The starting design was a 63-residue minibinder that laid its second helix against an ATPase from Devosia. All structures and binding outcomes described here were computed, not measured.

Target sequence: MNETSFTTAFTVDQSPEAAFAAITDPRAWWSGEFEGGTKKLGDVFSYRYQDFHYSKQVVTELVPNKRVAWQVVEGTLSFVEDKTEWVGTTIIFDIGLKDGKTEVVFTHEGIAPSVECYDTCSDAWTSLIQGSLKQLIQSGKTELIELAAPAV

Starting binder: MTLEEKLRRFMRERRRLMRERRRLEREGVSEDSKEYQKVQRKIYATEYRMRFTRRMIRLEANQ

At one end of the interface, binder Arg41, Tyr44, Ala45 and Tyr48 gathered around target Phe79. In the middle, binder Arg49 and, from the first helix, Lys6 formed salt bridges with target Asp123, while binder Phe52 rested on target Ala124. Farther along, binder Arg55, Met56 and Leu59 met target Ser132, Ser127 and Gly131, respectively. This design was the first running best.

## Step 1: Arg51 and Phe52

Relative to the running best, isoleucine in place of Arg51 and arginine in place of Phe52 were predicted to strongly disfavor complex formation. Binder Arg51 had hydrogen-bonded to target Tyr49, and binder Phe52 had touched target Ala124, Ser127 and Ile145. Burying a charge there may have been costly, but the variant had no reliable pose to show it.

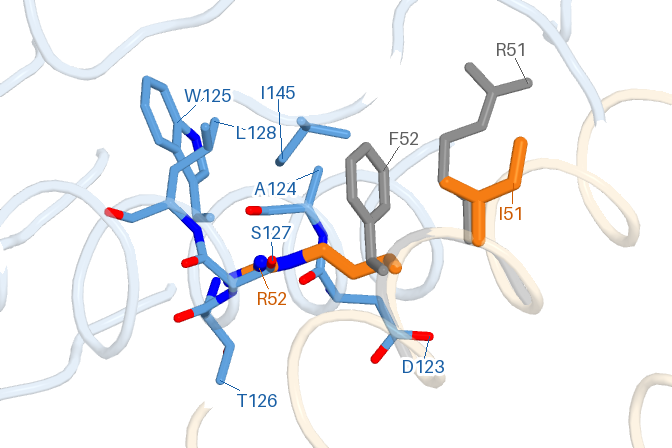
Isoleucine in place of Arg51 and arginine in place of Phe52, overlaid on the earlier pose (old side chains gray, new orange), with target residues including Ala124 and Ile145 in blue. In every panel, a dashed line is a polar contact in that particular model; some don't hold up in repeat predictions, and the text doesn't count them.

## Step 2: Tyr44 and Phe52

Given phenylalanine in place of Tyr44 and tyrosine in place of Phe52, the variant was expected to fall far short of the running best in binding. It could not be placed with confidence. One swap removed a hydroxyl from the ring against target Phe52 and Phe79, and the other added one near target Ala124. Either could have been responsible.

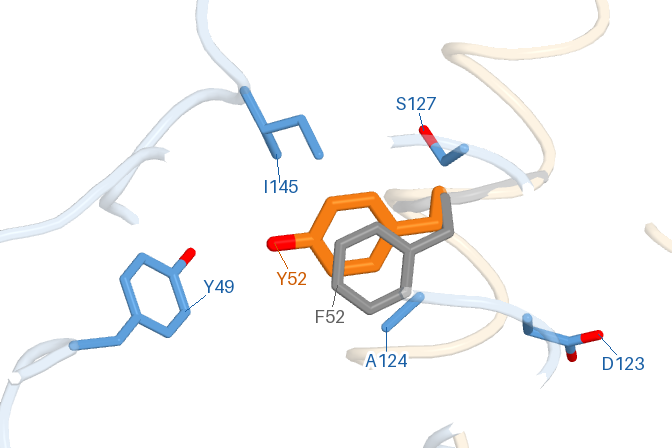
Tyrosine in place of Phe52, overlaid on the earlier pose near target Tyr49 and Ala124.

## Step 3: Arg41 and Met56

With tryptophan in place of Arg41 and histidine in place of Met56, the binder was predicted to bind far less tightly. Arg41 had lain along target Phe79, Val80 and Glu81, and Met56 against target Ser127. A bulky indole may have suited that loop poorly, though no trustworthy pose emerged.

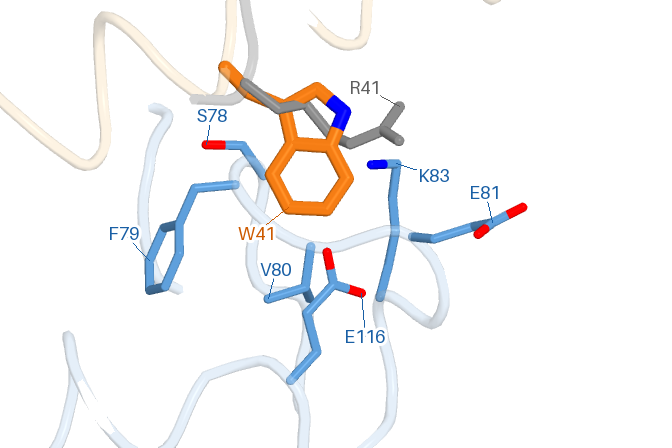
Tryptophan in place of Arg41, overlaid on the earlier pose near target Phe79 and Glu81.

## Step 4: Arg49 and Arg58

Lysine in place of Arg49 and histidine in place of Arg58 probably left binding much weaker, according to a prediction that gave no dependable pose. Arg58 had only grazed target Glu143, whereas Arg49 had engaged target Asp119, Thr120 and Asp123. Lysine kept the charge but lacked the flat guanidinium group, which may have mattered.

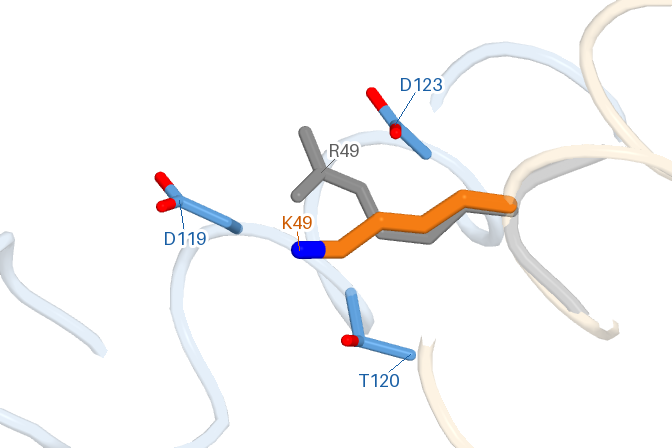
Lysine in place of Arg49, overlaid on the earlier pose near target Asp119 and Asp123.

## Step 5: Arg41 and Phe52

Consider valine in place of Arg41 and asparagine in place of Phe52. Together they badly hurt predicted binding and left the pose uncertain. Valine offered less reach along the target's Phe79 loop, and small, polar asparagine was probably poor cover for target Ala124 and Ile145.

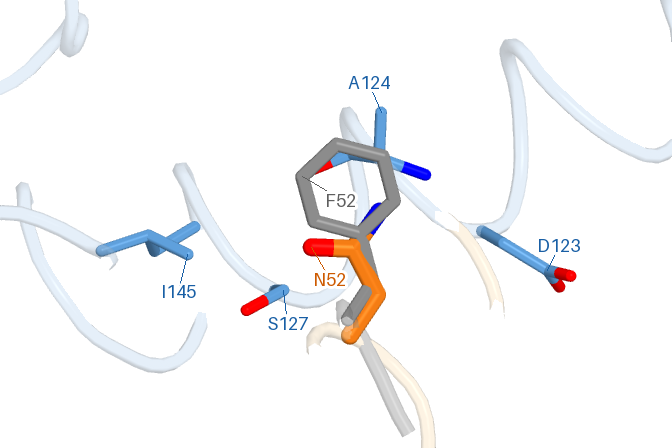
Asparagine in place of Phe52, near target Ala124, Ser127 and Ile145.

## Step 6: Lys6 and Arg49

Histidine in place of Lys6 and lysine in place of Arg49 greatly weakened modelled binding. Both original residues had formed salt bridges with target Asp123. No reliable pose remained, but a second setback involving Lys49 suggested that charge alone was insufficient there.

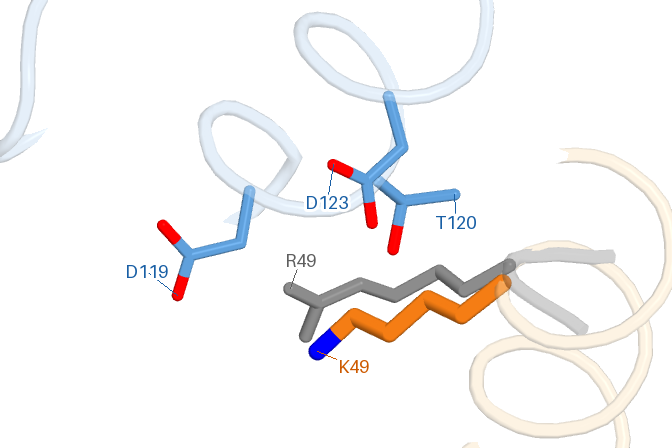
Lysine in place of Arg49, overlaid on the earlier pose near target Thr120 and Asp123.

## Step 7: Arg51

Relative to the running best, histidine in place of Arg51 seemed to favor complex formation in the prediction. His51 kept the hydrogen bond to target Tyr49 and also leaned on that residue, giving up arginine's contacts with target Leu147, Ala148 and Ala149. The binder shifted, bringing its Met56 against target Gly131 and its Leu59 backbone into a hydrogen bond with target Gln135. The compact ring may have allowed better seating. This swap was carried forward.

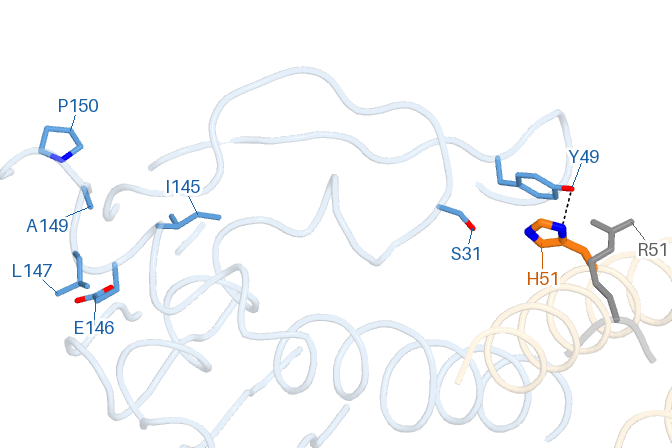
Histidine in place of Arg51, near target Tyr49 and Leu147.

## Step 8: Arg41

Given tyrosine in place of Arg41, the variant was expected to bind far more weakly than the running best. The swap removed a positive charge near target Lys83 and reached target Ser78, but abandoned target Val80 and Glu81. As the pose shifted, binder Tyr44 and Tyr48 left target Phe79, and binder His51 lost its hydrogen bond. Arginine apparently helped hold the helix in position.

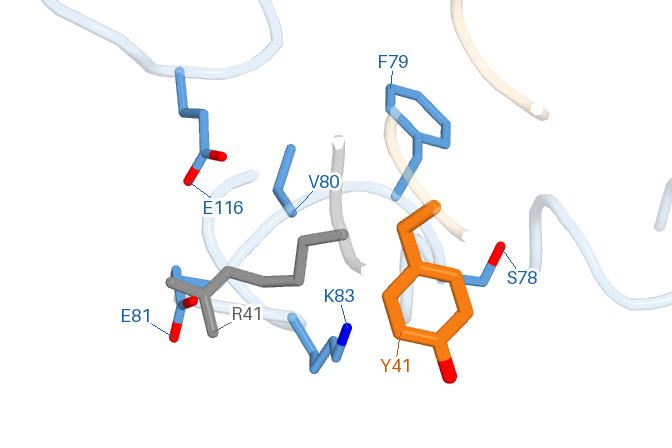
Tyrosine in place of Arg41, near target Ser78, Phe79 and Lys83.

## Step 9: Met18

With leucine in place of Met18, the binder was predicted to bind about as tightly as the running best. Neither side chain at this first-helix position made lasting contact with the target. A new hydrogen bond from binder Arg55 to target Ser31 brought no evident benefit, and Met18 stayed.

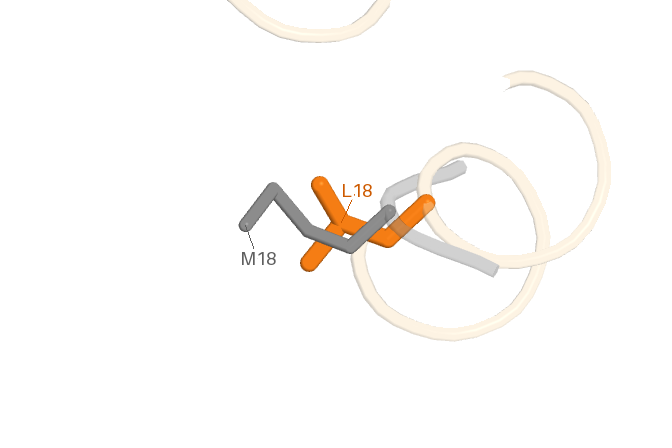
Leucine in place of Met18, with no target residue close enough to draw.

## Step 10: Arg55 and Arg58

Glutamine in place of Arg55 and histidine in place of Arg58 probably tightened binding, as modelled. Arg55 had hydrogen-bonded to target Ser132; Gln55 instead bonded to the backbone of target Glu143 and Ile145, a natural role for an amide that both donates and accepts. His58 hydrogen-bonded to target Glu143 and touched target Ile145, where Arg58 had made no steady contact. Although binder Leu59 lost hold of target Gln135, both swaps were kept.

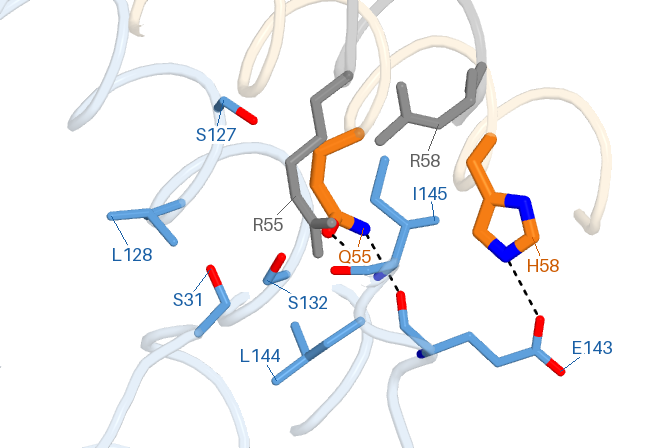
Glutamine in place of Arg55 and histidine in place of Arg58, near target Glu143 and Ile145.

## Step 11: Met1

Next came glutamate in place of Met1. It made little difference to predicted binding. Neither residue at the binder's amino terminus engaged the target steadily, and the swap was dropped.

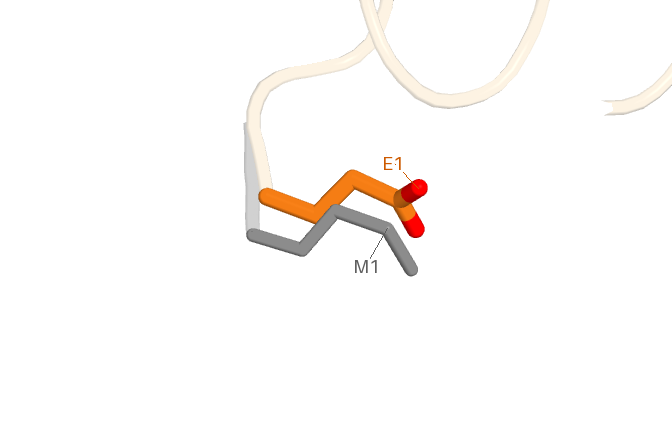
Glutamate in place of Met1, with no target residue close enough to draw.

## Step 12: Lys6

Alanine in place of Lys6 weakened computed binding. The salt bridge to target Asp123 disappeared, and the short, neutral side chain offered nothing in return. Made alone, this swap suggested that the charge pair contributed even with binder Arg49 on the same aspartate.

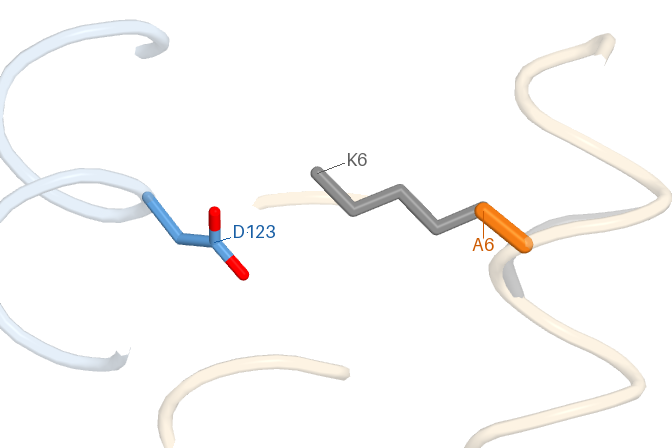
Alanine in place of Lys6, near target Asp123.

## Step 13: Phe10

Relative to the running best, alanine in place of Phe10 was predicted to disfavor complex formation. Phe10 had merely brushed target Asp123, so lost contact explained little. The ring may instead have braced the binder's own helices.

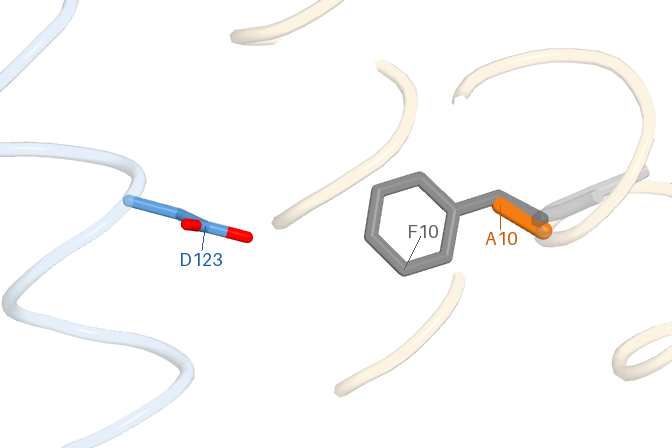
Alanine in place of Phe10, near target Asp123.

## Step 14: Phe10 again

Given asparagine in place of Phe10, the variant was expected to fall short of the running best in binding. Asn10 made no lasting target contact. Binder Arg49 lost its salt bridge to target Asp123, while binder Arg49 and His51 gained hydrogen bonds to target Thr120 and Ser31, respectively. This again fitted a supporting role for the large ring.

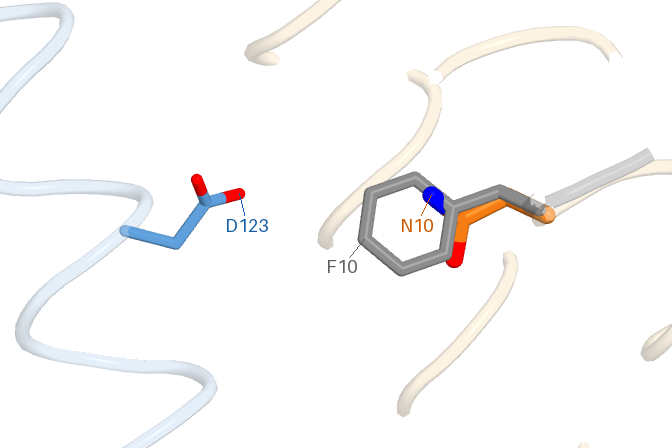
Asparagine in place of Phe10, near target Asp123.

## Step 15: Arg54 and Met56

With alanine in place of Arg54 and histidine in place of Met56, the binder was predicted to bind more tightly. Arg54 had scarcely reached target Ile145, whereas Ala54 made nonpolar contact with target Leu147. His56 kept methionine's contacts with target Ser127 and Gly131 and added a hydrogen bond to the serine. Binder Leu59 regained its backbone bond to target Gln135. Both swaps were carried forward, their shares unresolved. In hindsight, tryptophan became the likelier culprit in step 3.

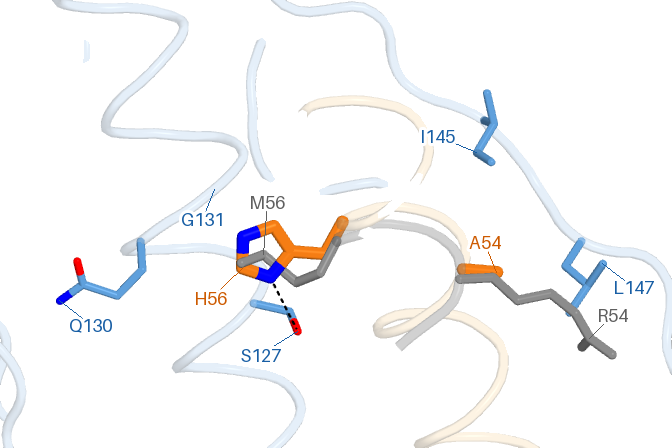
Alanine in place of Arg54 and histidine in place of Met56, near target Leu147 and Ser127.

## Step 16: Tyr48

Methionine in place of Tyr48 probably loosened binding, judging by the prediction. Met48 still touched target Phe52, Phe79 and Thr120, but lost target Tyr49, Ala124 and the hydrogen bond to target His53. This pocket seemed to prefer a broad ring with a polar tip.

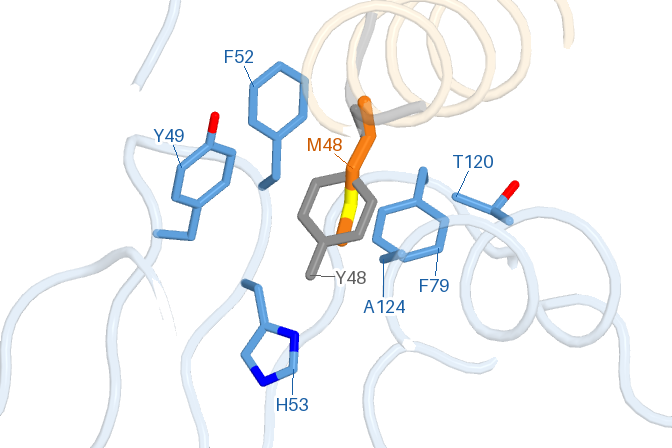
Methionine in place of Tyr48, near target Tyr49, His53 and Phe79.

## Step 17: His56 and Leu59

Take arginine in place of His56 and methionine in place of Leu59. They hardly changed predicted binding. Arg56 touched target Ser127 without the hydrogen bond, and Met59 retained target Gly131 and Gln135 but lost the backbone bond. The contacts did not explain this tolerance, and the running best stood.

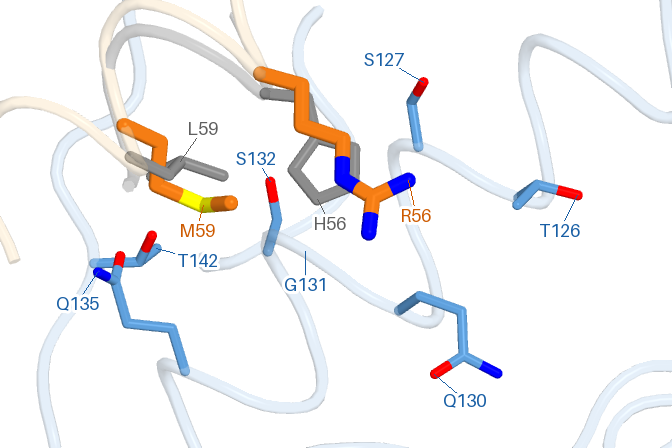
Arginine in place of His56 and methionine in place of Leu59, near target Ser127 and Gln135.

## Step 18: Arg49 and His51

Histidine in place of Arg49 and isoleucine in place of His51 left modelled binding about unchanged. His49 traded the salt bridge for hydrogen bonds to target Thr120 and Asp123. Ile51 lost the hydrogen bond to target Tyr49 but lay against target Tyr49, Phe52 and Ala148. Gains and losses may have balanced, and neither swap was kept.

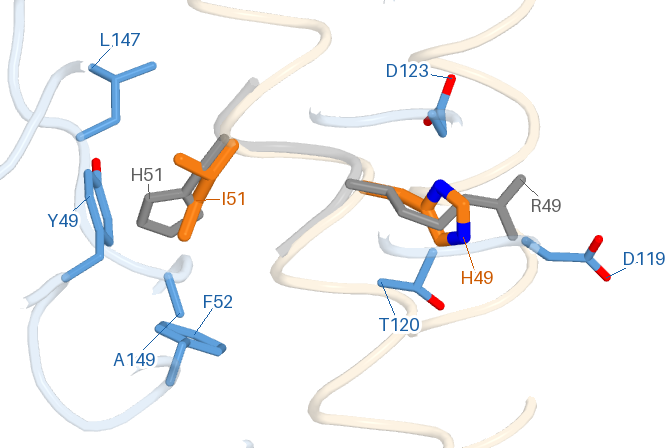
Histidine in place of Arg49 and isoleucine in place of His51, near target Asp123 and Tyr49.

## Step 19: Arg14 and Phe52

Relative to the running best, phenylalanine in place of Arg14 and arginine in place of Phe52 were predicted to strongly disfavor complex formation, with no credible pose. Arg14 had only skimmed target Pro150 and Ala151, while binder Phe52 had nestled among target Tyr49, Ala124 and Leu128. As in step 1, a charge in that hydrophobic site was a plausible cause.

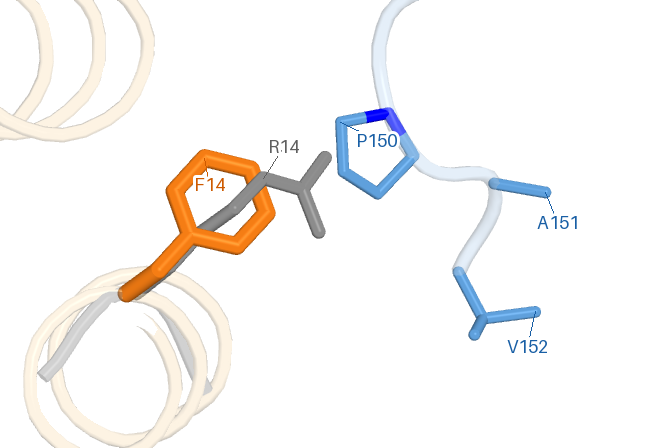
Phenylalanine in place of Arg14, overlaid on the earlier pose near target Pro150 and Ala151.

## What the target wants

The best design came from step 15 and carried His51, Ala54, Gln55, His56 and His58. It was predicted to bind far better than the start, with a confidently modelled interface.

Final binder: MTLEEKLRRFMRERRRLMRERRRLEREGVSEDSKEYQKVQRKIYATEYRMHFTAQHIHLEANQ

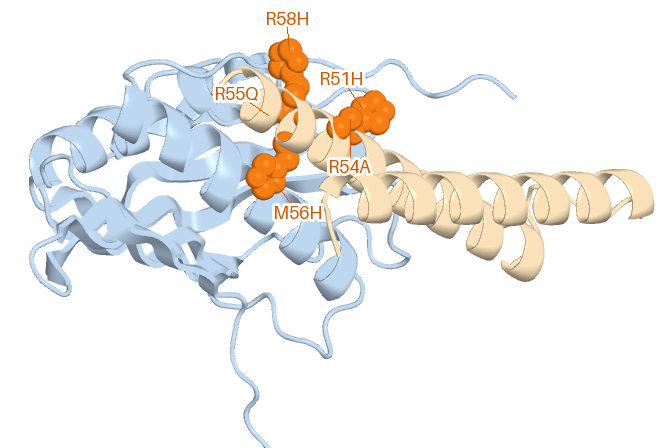
The final complex, with the target pale blue, the binder pale orange and the changed side chains as orange spheres.

The predictions favored an aromatic core, with binder Tyr48 reaching target His53 and binder Phe52 covering target Ala124 and Leu128. Around it they favored binder Arg41 along the target's Phe79 loop, binder Lys6 and Arg49 on target Asp123, and binder Phe10 in apparent support. Histidine suited binder position 51 better than arginine, although isoleucine there was tolerated alongside His49. Toward the helix's end, they favored side chains shorter than arginine, with hydrogen-bonding groups facing target Ser127 and the target's Glu143 loop: binder Gln55 with His58, and Ala54 with His56, each supported only as a pair.

The predictions argued against tyrosine at binder position 41, methionine at 48, alanine at 6 and small residues at 10. Lysine at 49 and every tested replacement of binder Phe52 also looked best avoided, though these were only ever tried alongside another swap.